A binder for EspC, an excreted type VII (ESX) virulence factor from Streptomyces, faces a helical surface rich in polar and charged side chains. Such groups are well solvated, so a protein that covers them must compensate for the hydrogen bonds they lose to water.

The target sequence is: MTDPSTYPVRLAEDIASLIETLHEHLCQATRAEAGEILGTVLDPEDGVLSRLTDLLGTGSRFAQNQAHNGMLPPEVCLAMGRTVNELNSVGEDLAEPVDSFKKVAAQPSATHAFPPKPAASAMVVRRSR

The starting design, a helical minibinder of 63 residues, is: SRKARLKAFVDELRQQDITDAQRLHLSNIRDTLEQYSDDPTDLYDEIESDLARIAERVRRRAQ

Computed backbone of the complex, before any changes:
């Protein structure tokens, strides 16, 4: 009775921890691995961003209902709706980048060569010591 | 009035081919406009900006 929603709250905390762990993997990822991670995270159907946007959409509908009942200030419900709409728009704008990440992940690794370095004269050398 | 123009803009956008997220946000905006007078200039500026962004995306989808 004293903590009626312990499991869902823990679920939210676990999701946050898994995202942090995935971030650490991305920091150490090869080019192909990073492409796979980003393509998966941002996948418009099954990706993390898409699923989070759906979750917040439900939250926004809840906030609207509570504002109708006088239980929430209208500005809270407006902020939730704006957030969900902006996330949806960002997801739509990422469609081409997602394709690019998936292509990078599929790129053959036959060369393993580092990309050509920029010319050394492009570096800013303020102090040579 | 500014309130009346923004409500008309909401109603116009609700008739377009819009996403569920856009429809929900337009509903929230309309409810907010009903509850406030024309006093909160900053809030109405935010609402007008939100409506303009939705209108731009609707136009892009219509190609």
């Amino acid at each position: 009775m004293t903590d009626p929603s312990t499991y869902p709250v823990r679920l939210a905390e676990d999701i946050a921890s898994l995202i942090e762990t995935l971030h650490e993997h991305l920091c150490q990822a090869t080019r192909a691995e990073a492409g796979e991670i980003l393509g998966t995270v941002l996948d418009p159907e099954d990706g993390v961003l898409s699923r989070l946007t759906d979750l917040l959409g439900t939250g926004s509908r809840f906030a609207q209902n509570q504002a109708h009942n006088g239980m929430l200030p209208p500005e809270v419900c407006l902020a939730m709706g704006r957030t969900v709409n902006e996330l949806n728009s960002v997801g739509e704008d990422l469609a081409e980048p997602v394709d690019s990440f998936k292509k990078v992940a599929a790129q053959p690794s036959a060369t393993h060569a580092f990309p050509p370095k920029p010319a050394a004269s492009a570096m800013v050398v303020r102090r040579s010591r | 009035s500014r309130k009346a123009r923004l409500k008309a803009f909401v109603d116009e956008l609700r008739q377009q081919d819009i996403t569920d997220a856009q429809r929900l946000h337009l509903s929230n905006i309309r409810d907010t406009l009903e509850q406030y007078s024309d006093d909160p200039t900053d809030l109405y500026d935010e609402i007008e900006s939100d409506l303009a962004r939705i209108a731009e995306r609707v136009r892009r989808r219509a190609q």

All structures and changes in binding described here are predicted, and none is measured. Each design adds mutations to the running best, initially the starting design, which has no reliably modelled position on the target. Mutated residues always belong to the binder.

The first design combines E46Q and R57E in helix 3, where neither Glu46 nor Arg57 can yet be assigned a partner. It scores level with the start and is not kept. Its placement remains uncertain.

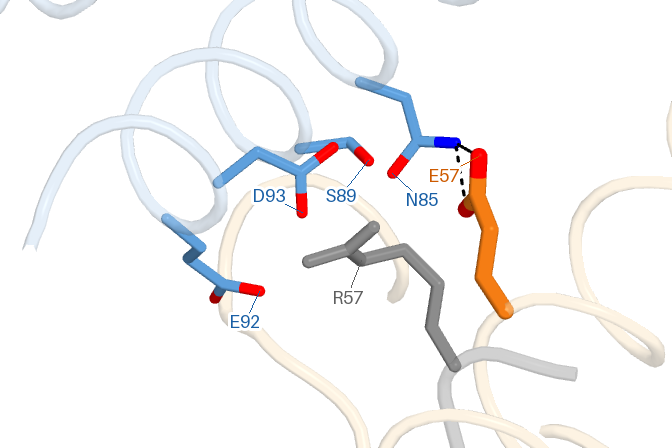
R57E near target Asn85, Ser89, Glu92 and Asp93, with the old side chain gray, the new one orange and target residues blue. Dashes in these pictures mark polar contacts in a single prediction; the discussion ignores those that don't recur across predictions.

R57G and R60V remove two helix 3 arginines, again without known contacts. The pair is disfavored by the calculation. No dependable complex is available to explain this, although glycine generally destabilizes helices.

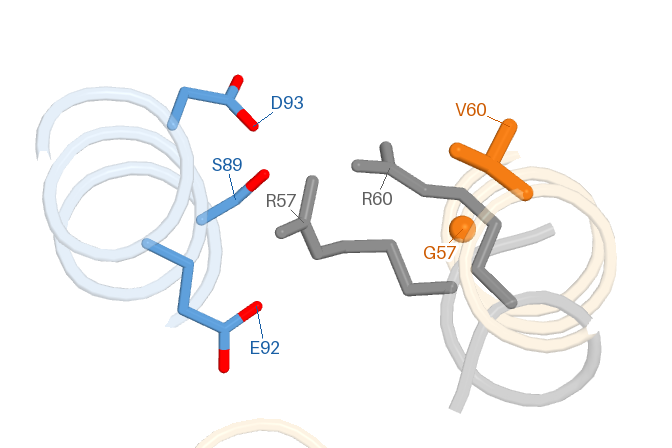
R57G and R60V with target Ser89, Glu92 and Asp93.

N28Q lengthens Asn28, a helix 2 residue with no assigned partner, by one methylene. The modelled interface improves greatly, and this becomes the running best. The binder now takes a defined position, with Gln28 hydrogen bonding to the backbone and side chain of target Ser60 and lying against target Gln64 and Cys77. The extra carbon probably lets the amide reach partners that asparagine cannot.

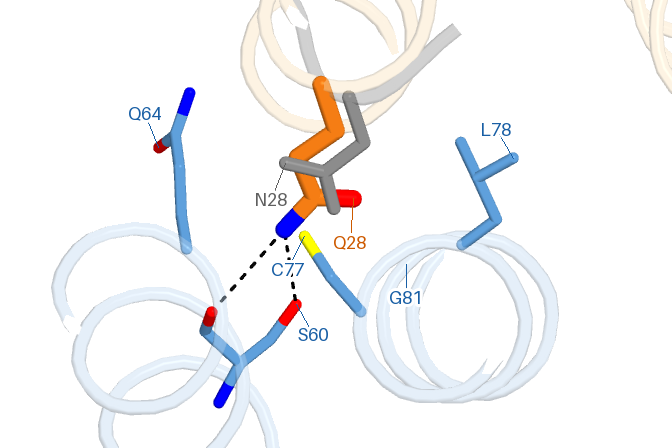
N28Q with target Ser60, Gln64 and Cys77.

E46Q and R53M neutralize two helix 3 residues that form salt bridges, Glu46 with target Arg82 and Arg53 with target Glu86. Predicted binding is essentially unchanged, and neither is retained. Gln46 still rests against Arg82, while Met53 has no lasting partner. These bridges may contribute little net energy, as is common near solvent.

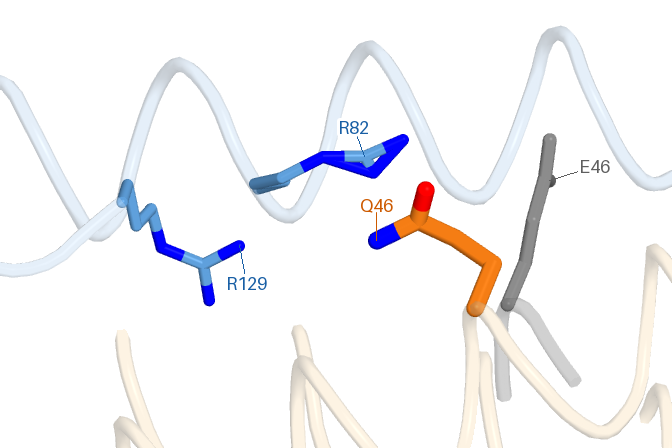
E46Q with target Arg82 and Arg129.

The next design carries Q28W, D31Q, T32F and R57H. Beforehand, Gln28 bonds to target Ser60, Asp31 bonds to target Gln64, Thr32 touches target Pro74 and Leu78, and Arg57 pairs with target Glu92 and Asp93. It scores far below the running best, and the defined binding mode disappears. Losing the Gln28 amide is a plausible cause, but the four effects cannot be separated.

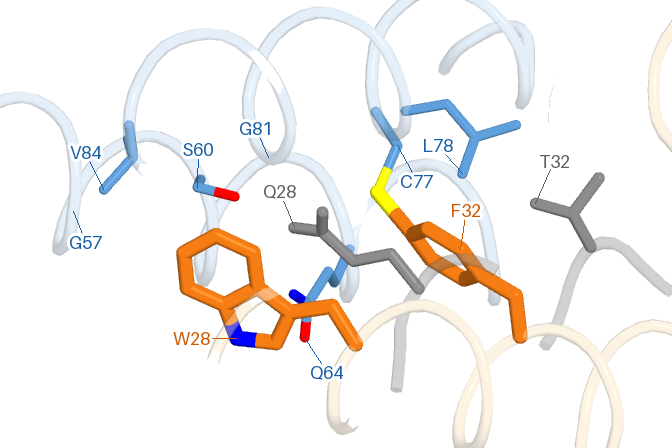
Q28W and T32F with target Ser60, Gln64, Cys77 and Leu78.

L24A and R57S shorten Leu24, which lies against target Arg61, and Arg57, which touches target Ser89 besides making its two salt bridges. The change is predicted to impair binding. Neither small replacement keeps a steady contact, suggesting that reach matters at one or both positions.

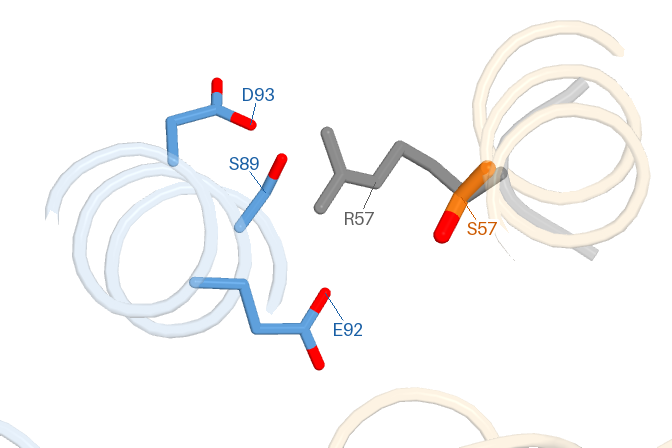
R57S with target Ser89, Glu92 and Asp93.

H25R and Q35R place arginines on helix 2, where His25 contacts target Gly81 and Arg82 and Gln35 bonds to the backbone of target Ala67. The modelled interface deteriorates sharply. The binder can no longer be placed reliably, perhaps because Arg25 brings a long, positive side chain up against target Arg82.

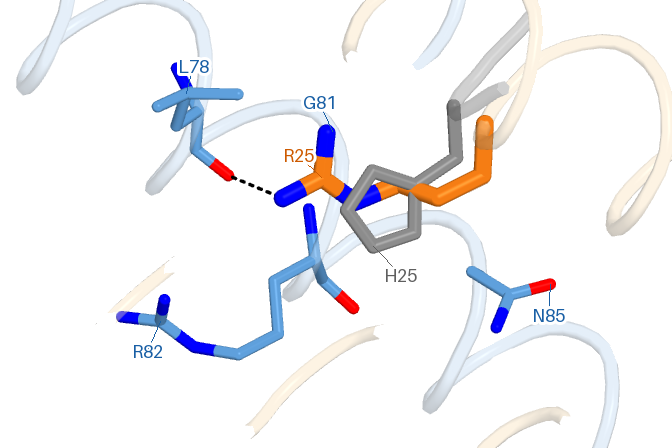
H25R with target Gly81, Arg82 and Asn85.

L24F enlarges the leucine beside target Arg61, while E46D shortens the glutamate paired with target Arg82. This design scores below the running best. Phe24 spreads across target Ser60, Arg61 and Gln64, but Asp46 hardly reaches Arg82, and hydrogen bonds from binder Ser27 to target Gln64 and binder Tyr36 to target Glu75 are lost. The added packing apparently fails to repay these losses.

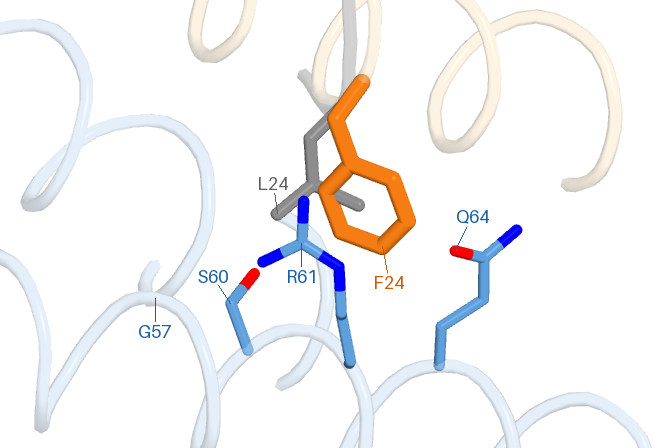
L24F with target Ser60, Arg61 and Gln64.

Q22E and R53W alter Gln22, which only grazes target Asn85, and Arg53, the partner of target Glu86. The calculation favors the pair, and both enter the running best. Glu22 remains marginal, whereas Trp53 covers target Asn85, Glu86 and Ser89, and binder Arg57 gains a hydrogen bond to that serine. A broad ring seems to supply packing that methionine did not, although Glu22 may also contribute.

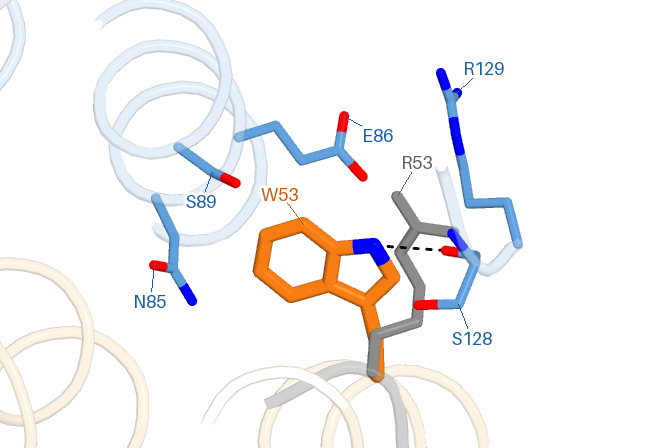
R53W with target Asn85, Glu86 and Ser89.

E22M, D31E, T32V and R60E come next. Glu22 brushes target Asn85, Asp31 bonds to target Gln64, Thr32 meets target Pro74 and Leu78, and Arg60 has no regular partner. The result is a tie, so the running best stands. Glu31 adds a hydrogen bond to target His68, Val32 preserves the threonine's contacts, and Met22 and Glu60 stay peripheral. Target Glu92 exchanges binder Arg57 for binder Arg61, so gains and losses may cancel.

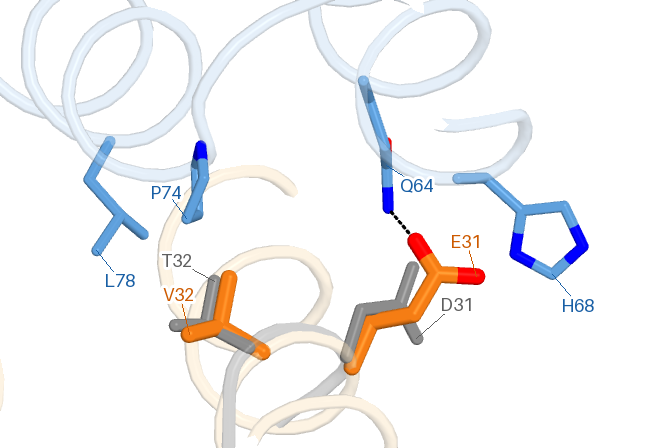
T32V and D31E with target Gln64, His68, Pro74 and Leu78.

Another design pairs H25N with D31E. Here His25 touches target Gly81 and Arg82 and bonds to target Asn85, while Asp31 bonds to target Gln64. The calculation shows no clear preference, and the pair is set aside. Glu31 again reaches target His68, but Asn25 retains only Gly81, which may offset the gain.

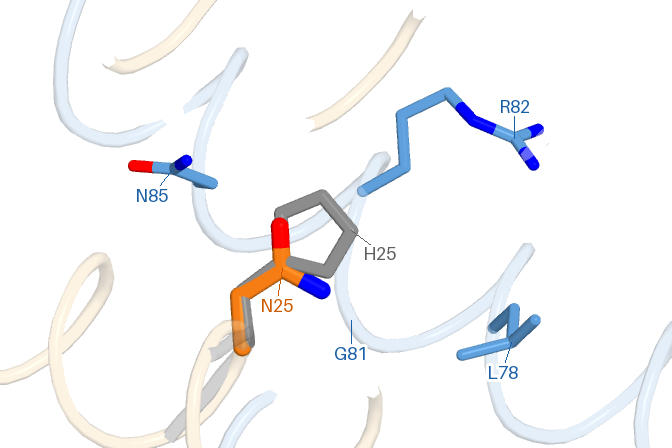
H25N with target Gly81, Arg82 and Asn85.

H25N then appears with D17E, Q35R and E46I. His25 has the same partners, loop residue Asp17 has none, Gln35 now skims target Ala67 and His68, and Glu46 pairs with target Arg82. The combination is predicted to improve binding, and all four are carried forward. Asn25 contacts Gly81 and this time keeps the bond to Asn85, while Arg35 bonds to the His68 backbone. Glu17 stays unengaged, and Ile46 makes only glancing contacts. Elsewhere, the backbone of binder Glu22 bonds to target Asn85, and binder Leu43 meets target Pro74. No single mutation can be credited, but the tolerance of Arg35 points to Arg25 as the earlier liability.

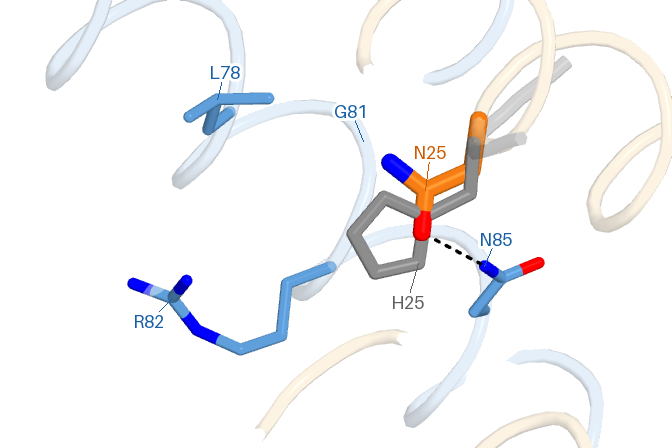
H25N with target Leu78, Gly81, Arg82 and Asn85.

D31E and D42E lengthen Asp31, still bonded to target Gln64, and Asp42, which has no stable target contact. This design scores above the running best and replaces it. Glu31 keeps the same bond and Glu42 remains free, so the contacts do not explain the gain. Earlier combinations containing D31E were neutral, which cautions against crediting it alone.

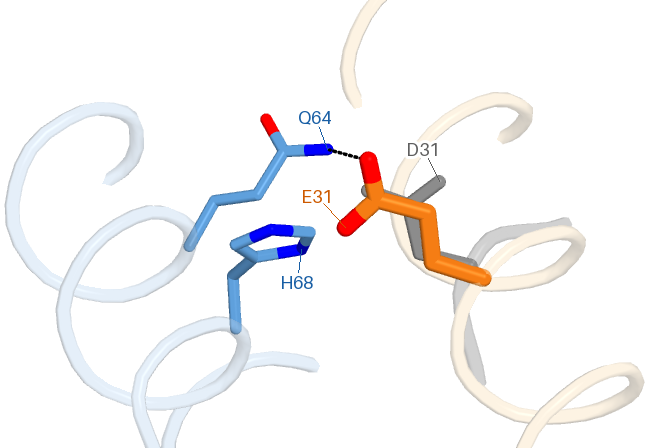
D31E with target Gln64 and His68.

E22L, R35F, Y36I and D50Q span the interface. The Glu22 backbone bonds to target Asn85, Arg35 bonds to the target backbone at Ala67 and His68, Tyr36 leans on target Pro74, and Asp50 forms a salt bridge with target Arg82. The set is strongly disfavored by the calculation, and no trustworthy complex emerges. Phenylalanine cannot reproduce arginine's hydrogen bonds, nor glutamine a salt bridge, and either loss could contribute.

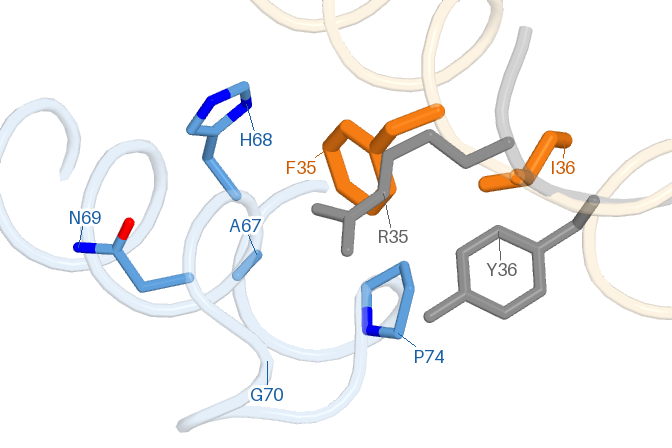
R35F and Y36I with target Ala67, His68 and Pro74.

L24W and S27D replace Leu24, against target Arg61, and Ser27, hydrogen bonded to target Gln64. They are predicted to impair binding severely. Trp24 bonds to target Ser60 and touches Arg61 and Gln64, but Asp27 loses the serine's bond, and binder Ala21 and Glu22 lose their contacts with target Asn85. Both designs with an aromatic residue at 24 shed nearby contacts, suggesting that bulk displaces helix 2, though neither tests it alone.

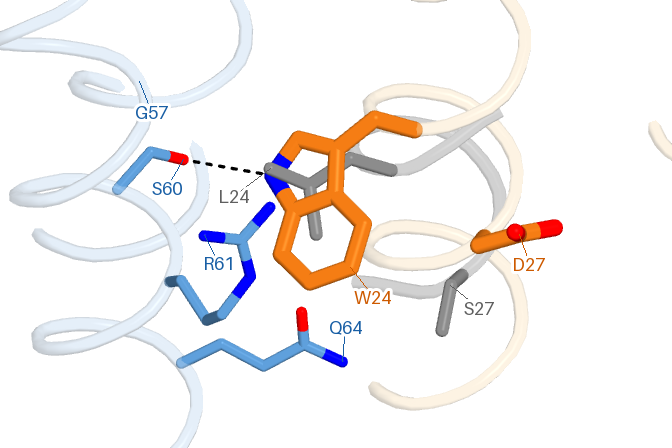
L24W and S27D with target Ser60, Arg61 and Gln64.

E31D shortens the glutamate bonded to target Gln64, and I47Y enlarges the isoleucine resting on target Leu78. The modelled interface deteriorates markedly. Asp31 switches to target His68, while Tyr47 still meets Leu78. Since earlier running bests accommodated Asp31, a poorly fitting tyrosine is a reasonable suspect, but the contacts do not account for so large a loss.

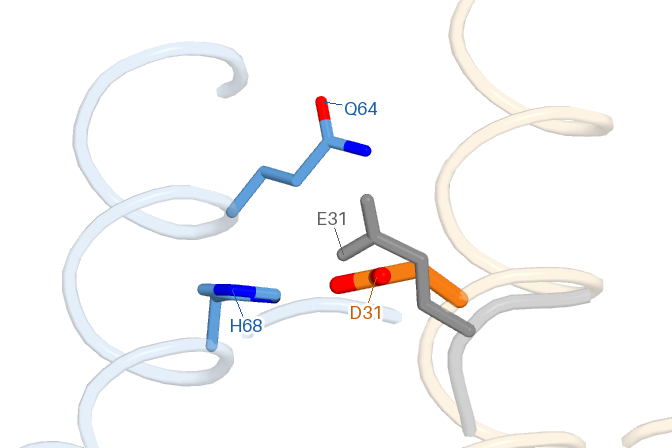
E31D with target Gln64 and His68.

The best design overall carries D17E, Q22E, H25N, N28Q, D31E, Q35R, D42E, E46I and R53W, and scores far above the start. Its sequence is: SRKARLKAFVDELRQQEITDAERLNLSQIRETLERYSDDPTELYDIIESDLAWIAERVRRRAQ

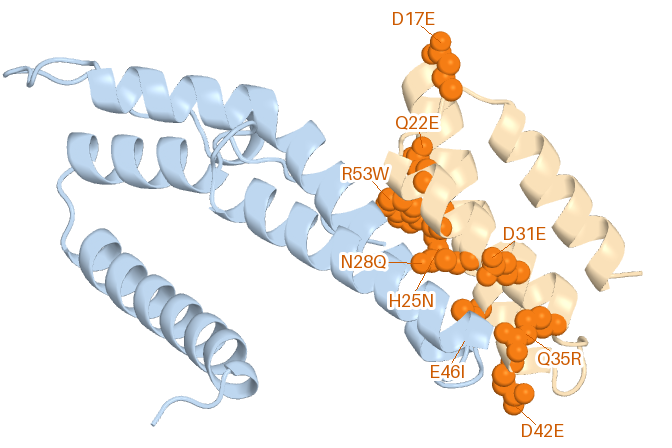
The final complex, with the target pale blue, the binder pale orange and side chains that differ from the start as orange spheres.

For this target, the predictions favor polar side chains of suitable reach along binder helix 2. The clearest case is glutamine at 28, facing target Ser60. Around it, binder Ser27 and Glu31 bond to target Gln64, binder Asn25 and the backbone at 22 engage target Asn85, and binder Arg35 reaches the target backbone at Ala67 and His68. Along helix 3 they favor packing combined with complementary charge: isoleucine at 47 on target Leu78, aspartate at 50 opposite target Arg82, tryptophan at 53 over target Asn85, Glu86 and Ser89, and arginine at 57 beside target Glu92 and Asp93. The salt bridge at binder position 46 appears dispensable.

The warnings are less certain because they come from combined mutations. The predictions disfavor binders with aromatic bulk at 24, 28 or 47, arginine at 25 or a small residue at 57, and those that give up the polar contacts at 27, 35 and 50.